# Design review: a helical minibinder for a DUF1018 domain-containing protein

The starting design is a 69-residue minibinder with two helices, and it has no reliably predicted placement on its target, a DUF1018 domain-containing protein. Every structure and binding outcome here is computed, and nothing has been measured.

Target sequence: MQIDINSRKQLNKPENYAAFYSLLNRLPTSDRDALKESIVSQYTEGRTTSLRDMTLKEYSAAVSAMQKLVPPTYQEQLRKILRQKRSAVLHQMQLLGIDTADWDRVNAFCRDSRIAGKEFRELDCEALDTLQVKLRAIRRKRENKQQ

Starting binder: SAKERELAKLDAQMRKVMAQLKPLDKQLKRMQASGSASDAAIAKVKAQIKAKEREMEKIDLKIYDTENS

Structure prediction before any mutation:
């Protein structure tokens, strides 16, 4: 199985630098440009002070380190949690045989009142937690009957 | 959708700024390799590059805000 290499240029460089700048703007400093150059120099072992010259590996290490110094905002935390819960529910649907690449099928499955009574895209975190529990229970019933 | 149109517009703006940076990067490399360019001339090109990088930062942050709106 081949990993998609159509994005080879993107694998060596980040898609954009928004994460870096968002974190940089939240770090305490009297000179933003100096801090930027210092971080870039540190994570490229002195090779450059230009953000654009960083490899993806170097950039990712710098961003990871900056994230430890500046915790994500409440809104960023909620979005991350929502994505994680959505991914977990979609995985349970896959295990039940639902084609999760087909959003019409995913939303139709969720519209069933016995499942969620809403489309998948409308589910908040609490509804996603409830649905995950239901899907695990459905899977356990099917597994028990097949023994 | 309005979000997809805004992101496409921002991506086009980013590509334009990157195209403007290419000749400045080349100019700086030529000046530094020749050894004949003054410190002031090099500083002027570096300032032009820095201004373009600030434009890229603004576009990057707006893309982030748009994706997460």
């Amino acid at each position: 199985m081949q990993i998609d290499i159509n994005s080879r240029k993107q694998l060596n460089k980040p898609e954009n630098y928004a994460a870096f700048y968002s974190l940089l703007n939240r770090l305490p400093t009297s000179d933003r440009d100096a801090l930027k150059e210092s971080i870039v120099s540190q994570y490229t072992e002195g090779r450059t002070t230009s953000l654009r010259d960083m490899t993806l590996k170097e950039y990712s290490a710098a961003v990871s380190a900056m994230q430890k110094l500046v915790p994500p905002t409440y809104q960023e935390q909620l979005r991350k949690i929502l994505r994680q819960k959505r991914s977990a529910v979609l995985h349970q649907m896959q295990l039940l045989g639902i084609d999760t690449a087909d959003w019409d099928r995913v939303n139709a499955f969720c519209r069933d009142s016995r499942i969620a009574g809403k489309e998948f895209r409308e589910l908040d975190c609490e509804a996603l937690d409830t649905l995950q529990v239901k899907l695990r229970a459905i899977r356990r019933k099917r597994e028990n009957k097949q023994q | 959708s309005a979000k997809e149109r805004e992101l496409a517009k921002l991506d086009a703006q980013m590509r334009k700024v990157m195209a403007q940076l290419k000749p400045l990067d080349k100019q700086l490399k030529r000046m530094q390799a020749s050894g004949s360019a003054s410190d002031a001339a090099i500083a002027k090109v570096k300032a032009q590059i820095k201004a373009k990088e600030r434009e890229m930062e603004k576009i990057d942050l707006k893309i982030y805000d748009t994706e997460n709106s």

Each mutant is built from and compared with the template, meaning the best design so far. All substitutions are in the binder.

## E53D+M56N+E67Q

The E53D+M56N+E67Q mutant is predicted to bind far more strongly than the starting design. With these second-helix changes the binder gains a defined pose, in which Asp53 forms a salt bridge with target Arg52. Asn56 has no consistent partner, and Gln67 only grazes target Ala18. The salt bridge is a plausible anchor, but this mutant alone cannot apportion credit. All three substitutions enter the template.

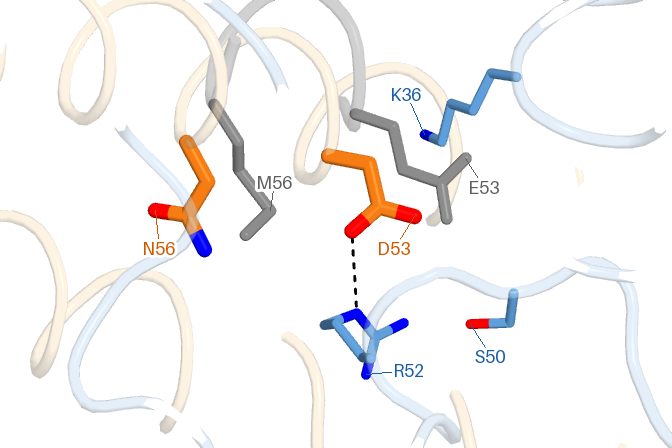
E53D and M56N near target Lys36, Ser50 and Arg52, with old side chains gray, new ones orange and target residues blue. Dashes in these pictures mark polar contacts in a single prediction; the text follows the consensus of the predictions, so the two can differ.

## E57F

In the predictions, E57F behaves as a severely compromised binder. Template Glu57 lies against target Tyr21 and pairs with target Arg32, whereas the mutant has no dependable pose. Phenylalanine could in principle stack on a tyrosine, but it adds bulk and gives up the charge that complements Arg32.

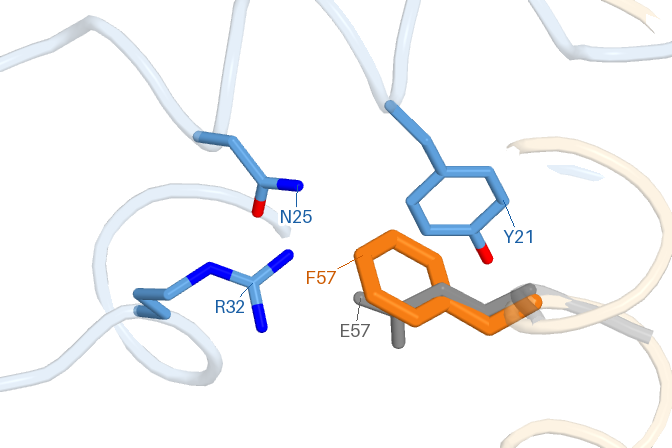
E57F near target Tyr21, Asn25 and Arg32, with the mutant overlaid on the template's pose.

## L21A+I49D+L61I

The binder is altered by L21A+I49D+L61I, and its predicted grip is greatly loosened. In the template, Leu21 on the first helix rests against target Arg52, Ile49 brushes that arginine, and Leu61 packs against target Tyr21. The mutant shortens the first, charges the second and moves the branch point of the third. Any of these could explain why it no longer docks convincingly.

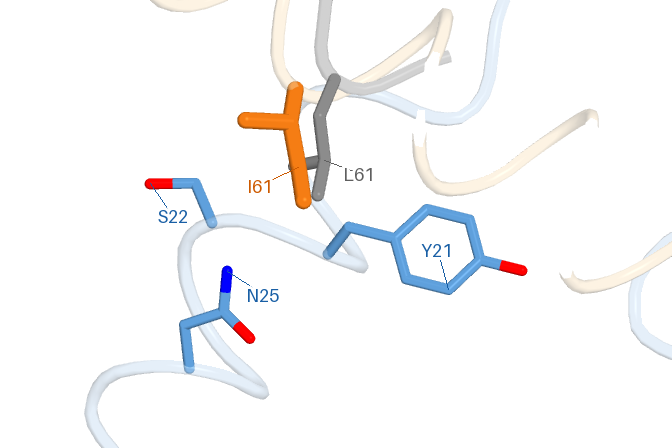
L61I beside target Tyr21, Ser22 and Asn25.

## L21K

The predicted binding outlook for L21K is strongly negative. Leu21 offers a nonpolar surface to target Arg52, while lysine brings a like charge close to it. Repulsion and poorer packing may both contribute to the loss of a defined pose.

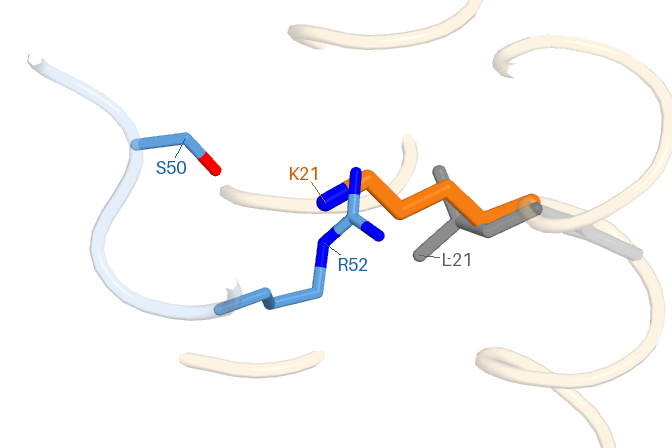
L21K near target Ser50 and Arg52, with the mutant overlaid on the template's pose.

## D53E

Under D53E, modelled affinity falls sharply. Restoring the original glutamate keeps the negative charge, yet the pose that held the salt bridge to target Arg52 is no longer supported. Asp53 is therefore an important part of the earlier triple substitution, probably because its shorter side chain places the carboxylate at a suitable distance.

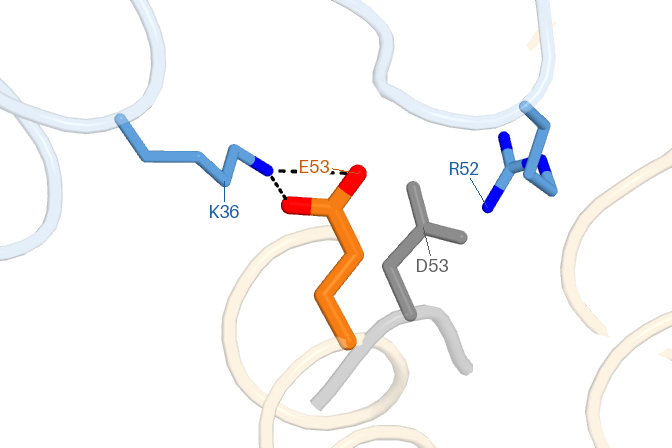
D53E with target Lys36 and Arg52.

## L61F

The L61F mutant is expected to bind far less strongly. Leu61 sits against target Tyr21, and with phenylalanine the placement becomes uncertain. Both side chains are hydrophobic, which suggests that shape matters here and that a rigid ring fits poorly.

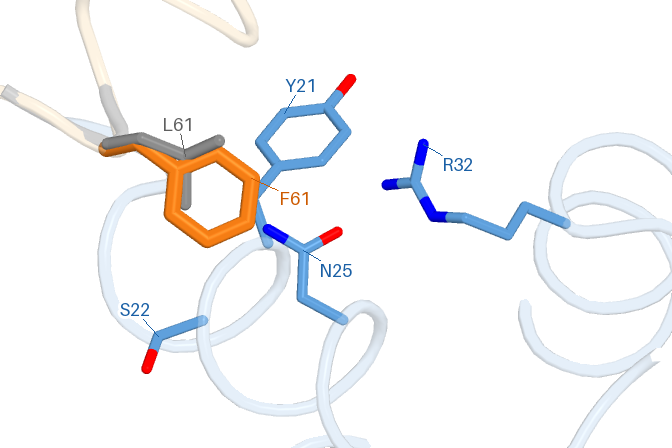
L61F near target Tyr21, Ser22, Asn25 and Arg32, with the mutant overlaid on the template's pose.

## D25N

D25N is modelled as a much weaker binder. Asp25 forms a salt bridge to target Arg52 from the first helix. Asparagine is almost the same size but neutral, so the mutant's failure to settle on the target points to a need for the charge itself.

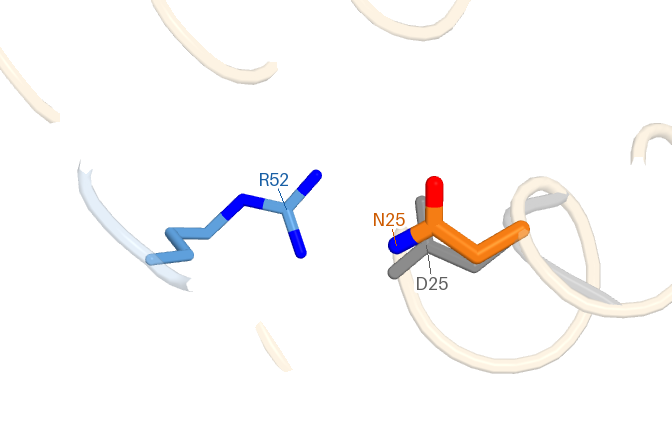
D25N and target Arg52, with the mutant overlaid on the template's pose.

## A43Q

With A43Q, the binder's predicted grip stays about as it was. Neither alanine nor glutamine at this second-helix position makes lasting contact with the target, so the longer polar side chain presumably has little to act on. The template keeps Ala43.

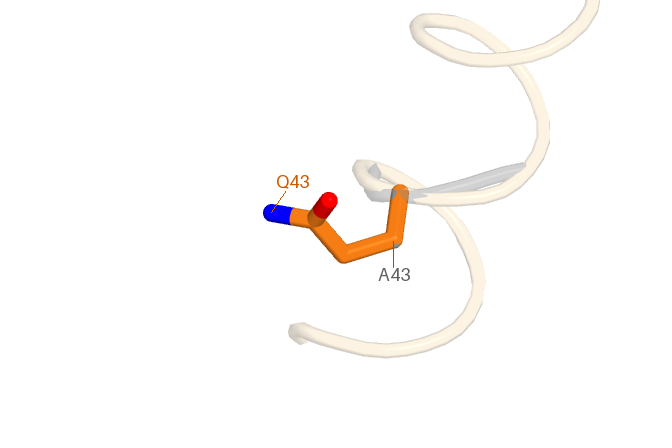
A43Q, with the template overlaid on the mutant's pose and no target residue close enough to draw.

## K50W+E57D+L61Y

For K50W+E57D+L61Y, the computed outlook is very unfavorable. In the template, Lys50 pairs with target Asp33, Glu57 engages target Arg32 and Tyr21, and Leu61 also meets Tyr21. The mutant removes the positive charge, shortens the acid and introduces a ring at position 61, leaving no credible pose. The individual effects cannot be separated.

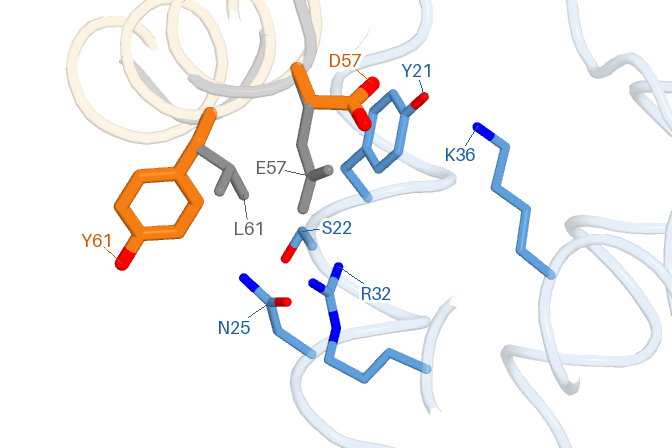
E57D and L61Y near target Tyr21, Ser22, Asn25, Arg32 and Lys36, with the mutant overlaid on the template's pose.

## A51K

Under A51K, predicted affinity hardly moves. Although position 51 is next to Lys50, neither its alanine nor the new lysine steadily touches the target. Neighbors in a helix point in different directions, which probably explains the tolerance. The substitution is not carried forward.

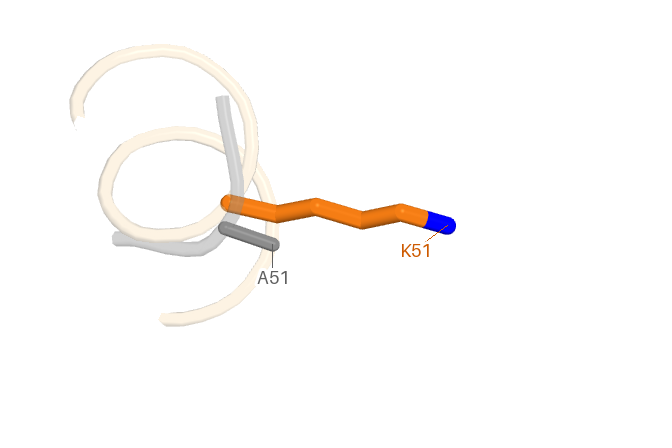
A51K, with no target residue near enough to be shown.

## K50A+R54E+Q67Y

The K50A+R54E+Q67Y mutant is predicted to bind much more weakly. Template Lys50 bridges to target Asp33, Arg54 lightly touches the same acid, and Gln67 skims target Ala18. The mutant has no reliable placement. Removing one positive charge near Asp33 and reversing another is a reasonable explanation, although Tyr67 may also contribute.

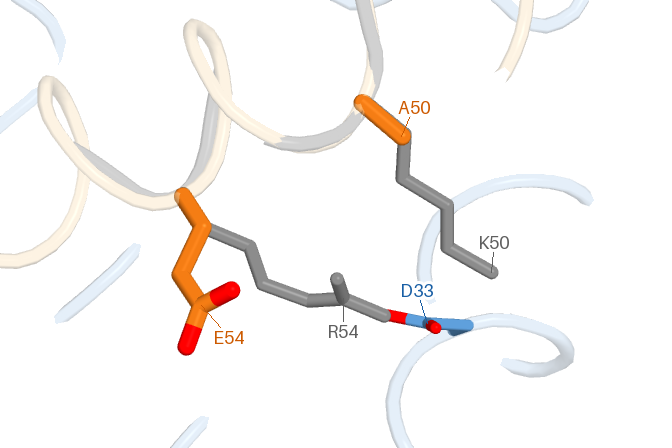
R54E and K50A near target Asp33, with the mutant overlaid on the template's pose.

## D60K

D60K behaves in the models as a badly impaired binder. Asp60 hydrogen-bonds to the backbone of target Tyr17 and Ala18, and packs against both and Tyr21. The mutant docks differently, with Lys60 bonding to the backbone of target Asn25 and Leu27 and lying against Arg26, Leu27 and Pro28. Lysine's side chain is long and cannot accept hydrogen bonds, so it probably suits the original site poorly.

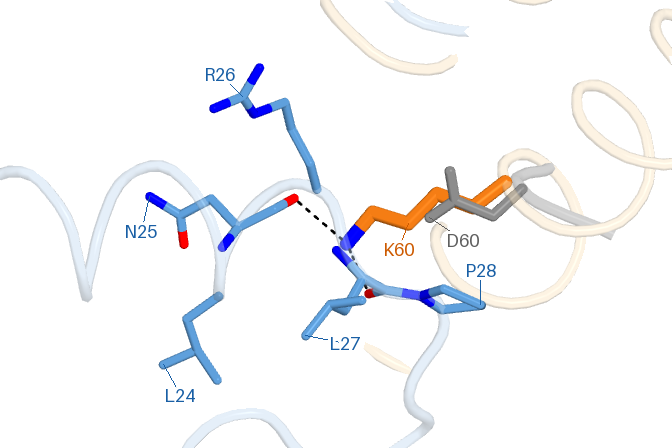
D60K with target Leu24, Asn25, Arg26, Leu27 and Pro28, with the template overlaid on the mutant's pose.

## K50R

The binder is altered by K50R, and its modelled hold becomes far looser. Arginine retains the charge that Lys50 presents to target Asp33, yet the mutant has no well-defined pose. The broader guanidinium group may fit less well, but the contacts do not explain so large an effect.

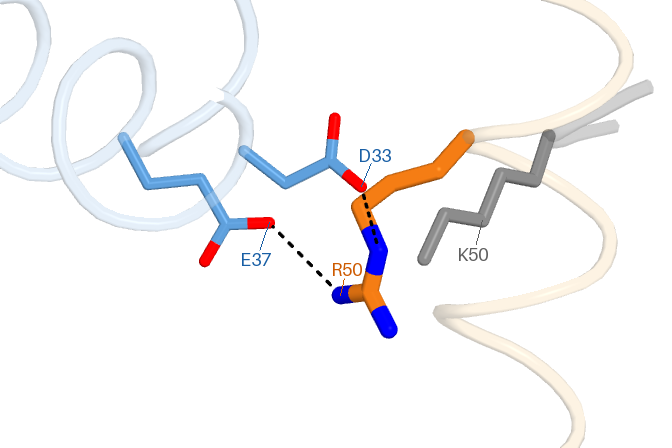
K50R with target Asp33 and Glu37.

## M14F

The predicted binding outlook for M14F is positive. Met14 on the first helix rests against target Asn16, and phenylalanine keeps that contact while also reaching target Tyr17. The ring appears to cover more of this target loop. Phe14 joins the template.

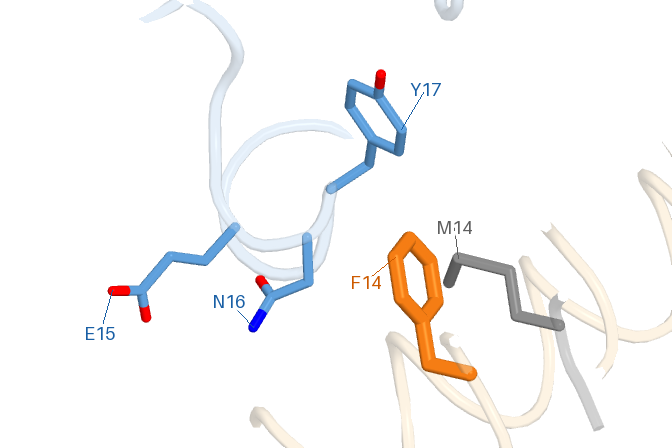
M14F beside target Glu15, Asn16 and Tyr17.

## K50N

Under K50N, computed affinity drops steeply. Short, neutral asparagine cannot reproduce the salt bridge from Lys50 to target Asp33, and the docking becomes uncertain. Taken with K50R, this suggests that the site depends on lysine's geometry as well as its charge.

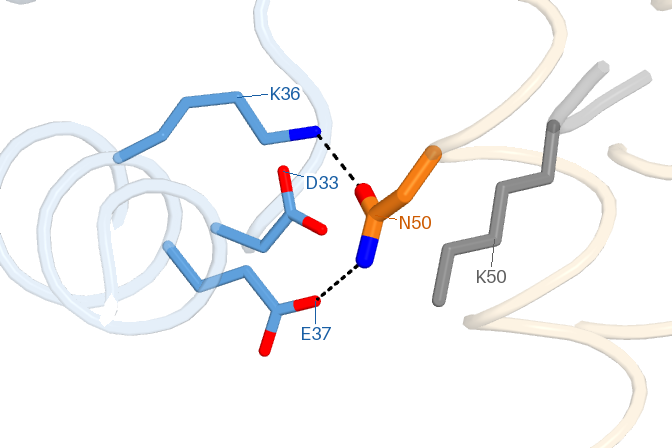
K50N with target Asp33, Lys36 and Glu37.

## D60N

The D60N mutant is predicted to bind more strongly. Asn60 keeps aspartate's hydrogen bonds to the backbone of target Tyr17 and Ala18, along with its packing against these residues and Tyr21. Elsewhere, binder Met18 gains contact with target Tyr17, and Asp53 adds a salt bridge to target Lys36. Binder Arg54 loses a salt bridge to target Asp33, and Ile63 leaves target Asn16.

Unlike lysine, asparagine preserves the compact shape, and a neutral amide may be less costly to bury than a carboxylate. The shifted contacts could also contribute. Asn60 joins the template.

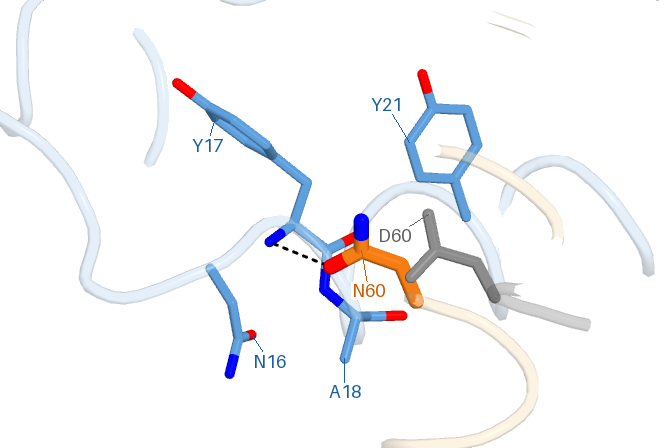
D60N with target Asn16, Tyr17, Ala18 and Tyr21.

## N68P

N68P is predicted to behave much like the template. Asn68, near the binder's C-terminus, hydrogen-bonds to target Arg79, whereas proline has no persistent partner. Binder Arg54 regains its salt bridge to target Asp33, which may offset the loss, and a proline so near the end probably disturbs little of the helix. The template keeps Asn68.

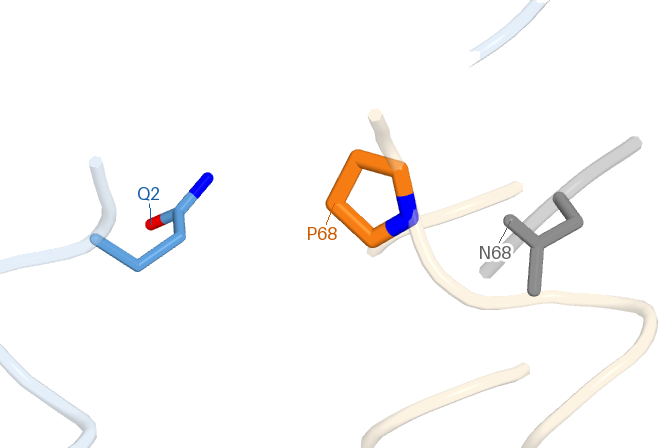
N68P and target Gln2, with the template overlaid on the mutant's pose.

## The resulting design

The best design overall carries M14F+E53D+M56N+D60N+E67Q. Its interface is confidently modelled, and it is predicted to bind far more strongly than the starting design.

Final binder: SAKERELAKLDAQFRKVMAQLKPLDKQLKRMQASGSASDAAIAKVKAQIKAKDRENEKINLKIYDTQNS

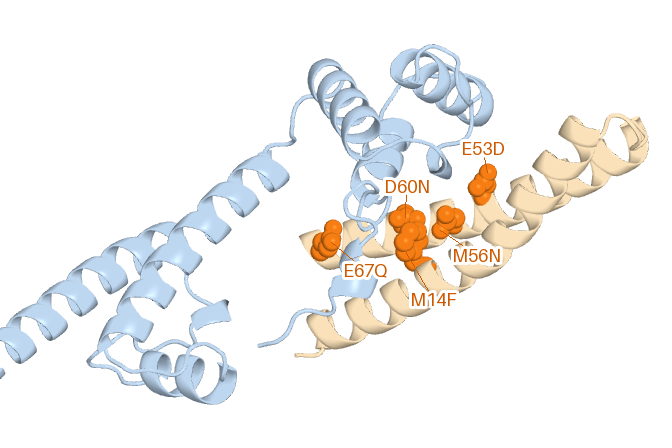
The whole final complex, with the target pale blue, the binder pale orange and side chains that differ from the start as orange spheres.

## What this target wants from a binder

The predictions favor precisely placed charges. Target Arg52 takes a short acid from each binder helix, Asp25 and Asp53, with Leu21 and Met18 packed alongside; Asp53 also reaches target Lys36. Target Arg32 pairs with Glu57, and target Asp33 with Lys50.

Around target Asn16, Tyr17, Ala18 and Tyr21, the models favor an aromatic ring at binder position 14, a small neutral hydrogen-bonding amide at 60 and leucine at 61. Binder Ile63 rests on target Ala18, and Tyr64 lies against target Ser22 and hydrogen-bonds to Glu76, though neither is varied here. Binder positions 43, 51 and 68 tolerate the substitutions tried, without a predicted gain.

The predictions argue against lysine at binder positions 21 and 60, rings at 57 and 61, and loss of charge at 25 or 50. Even the charge-preserving D53E and K50R are strongly disfavored, so side-chain length and shape deserve as much attention as charge.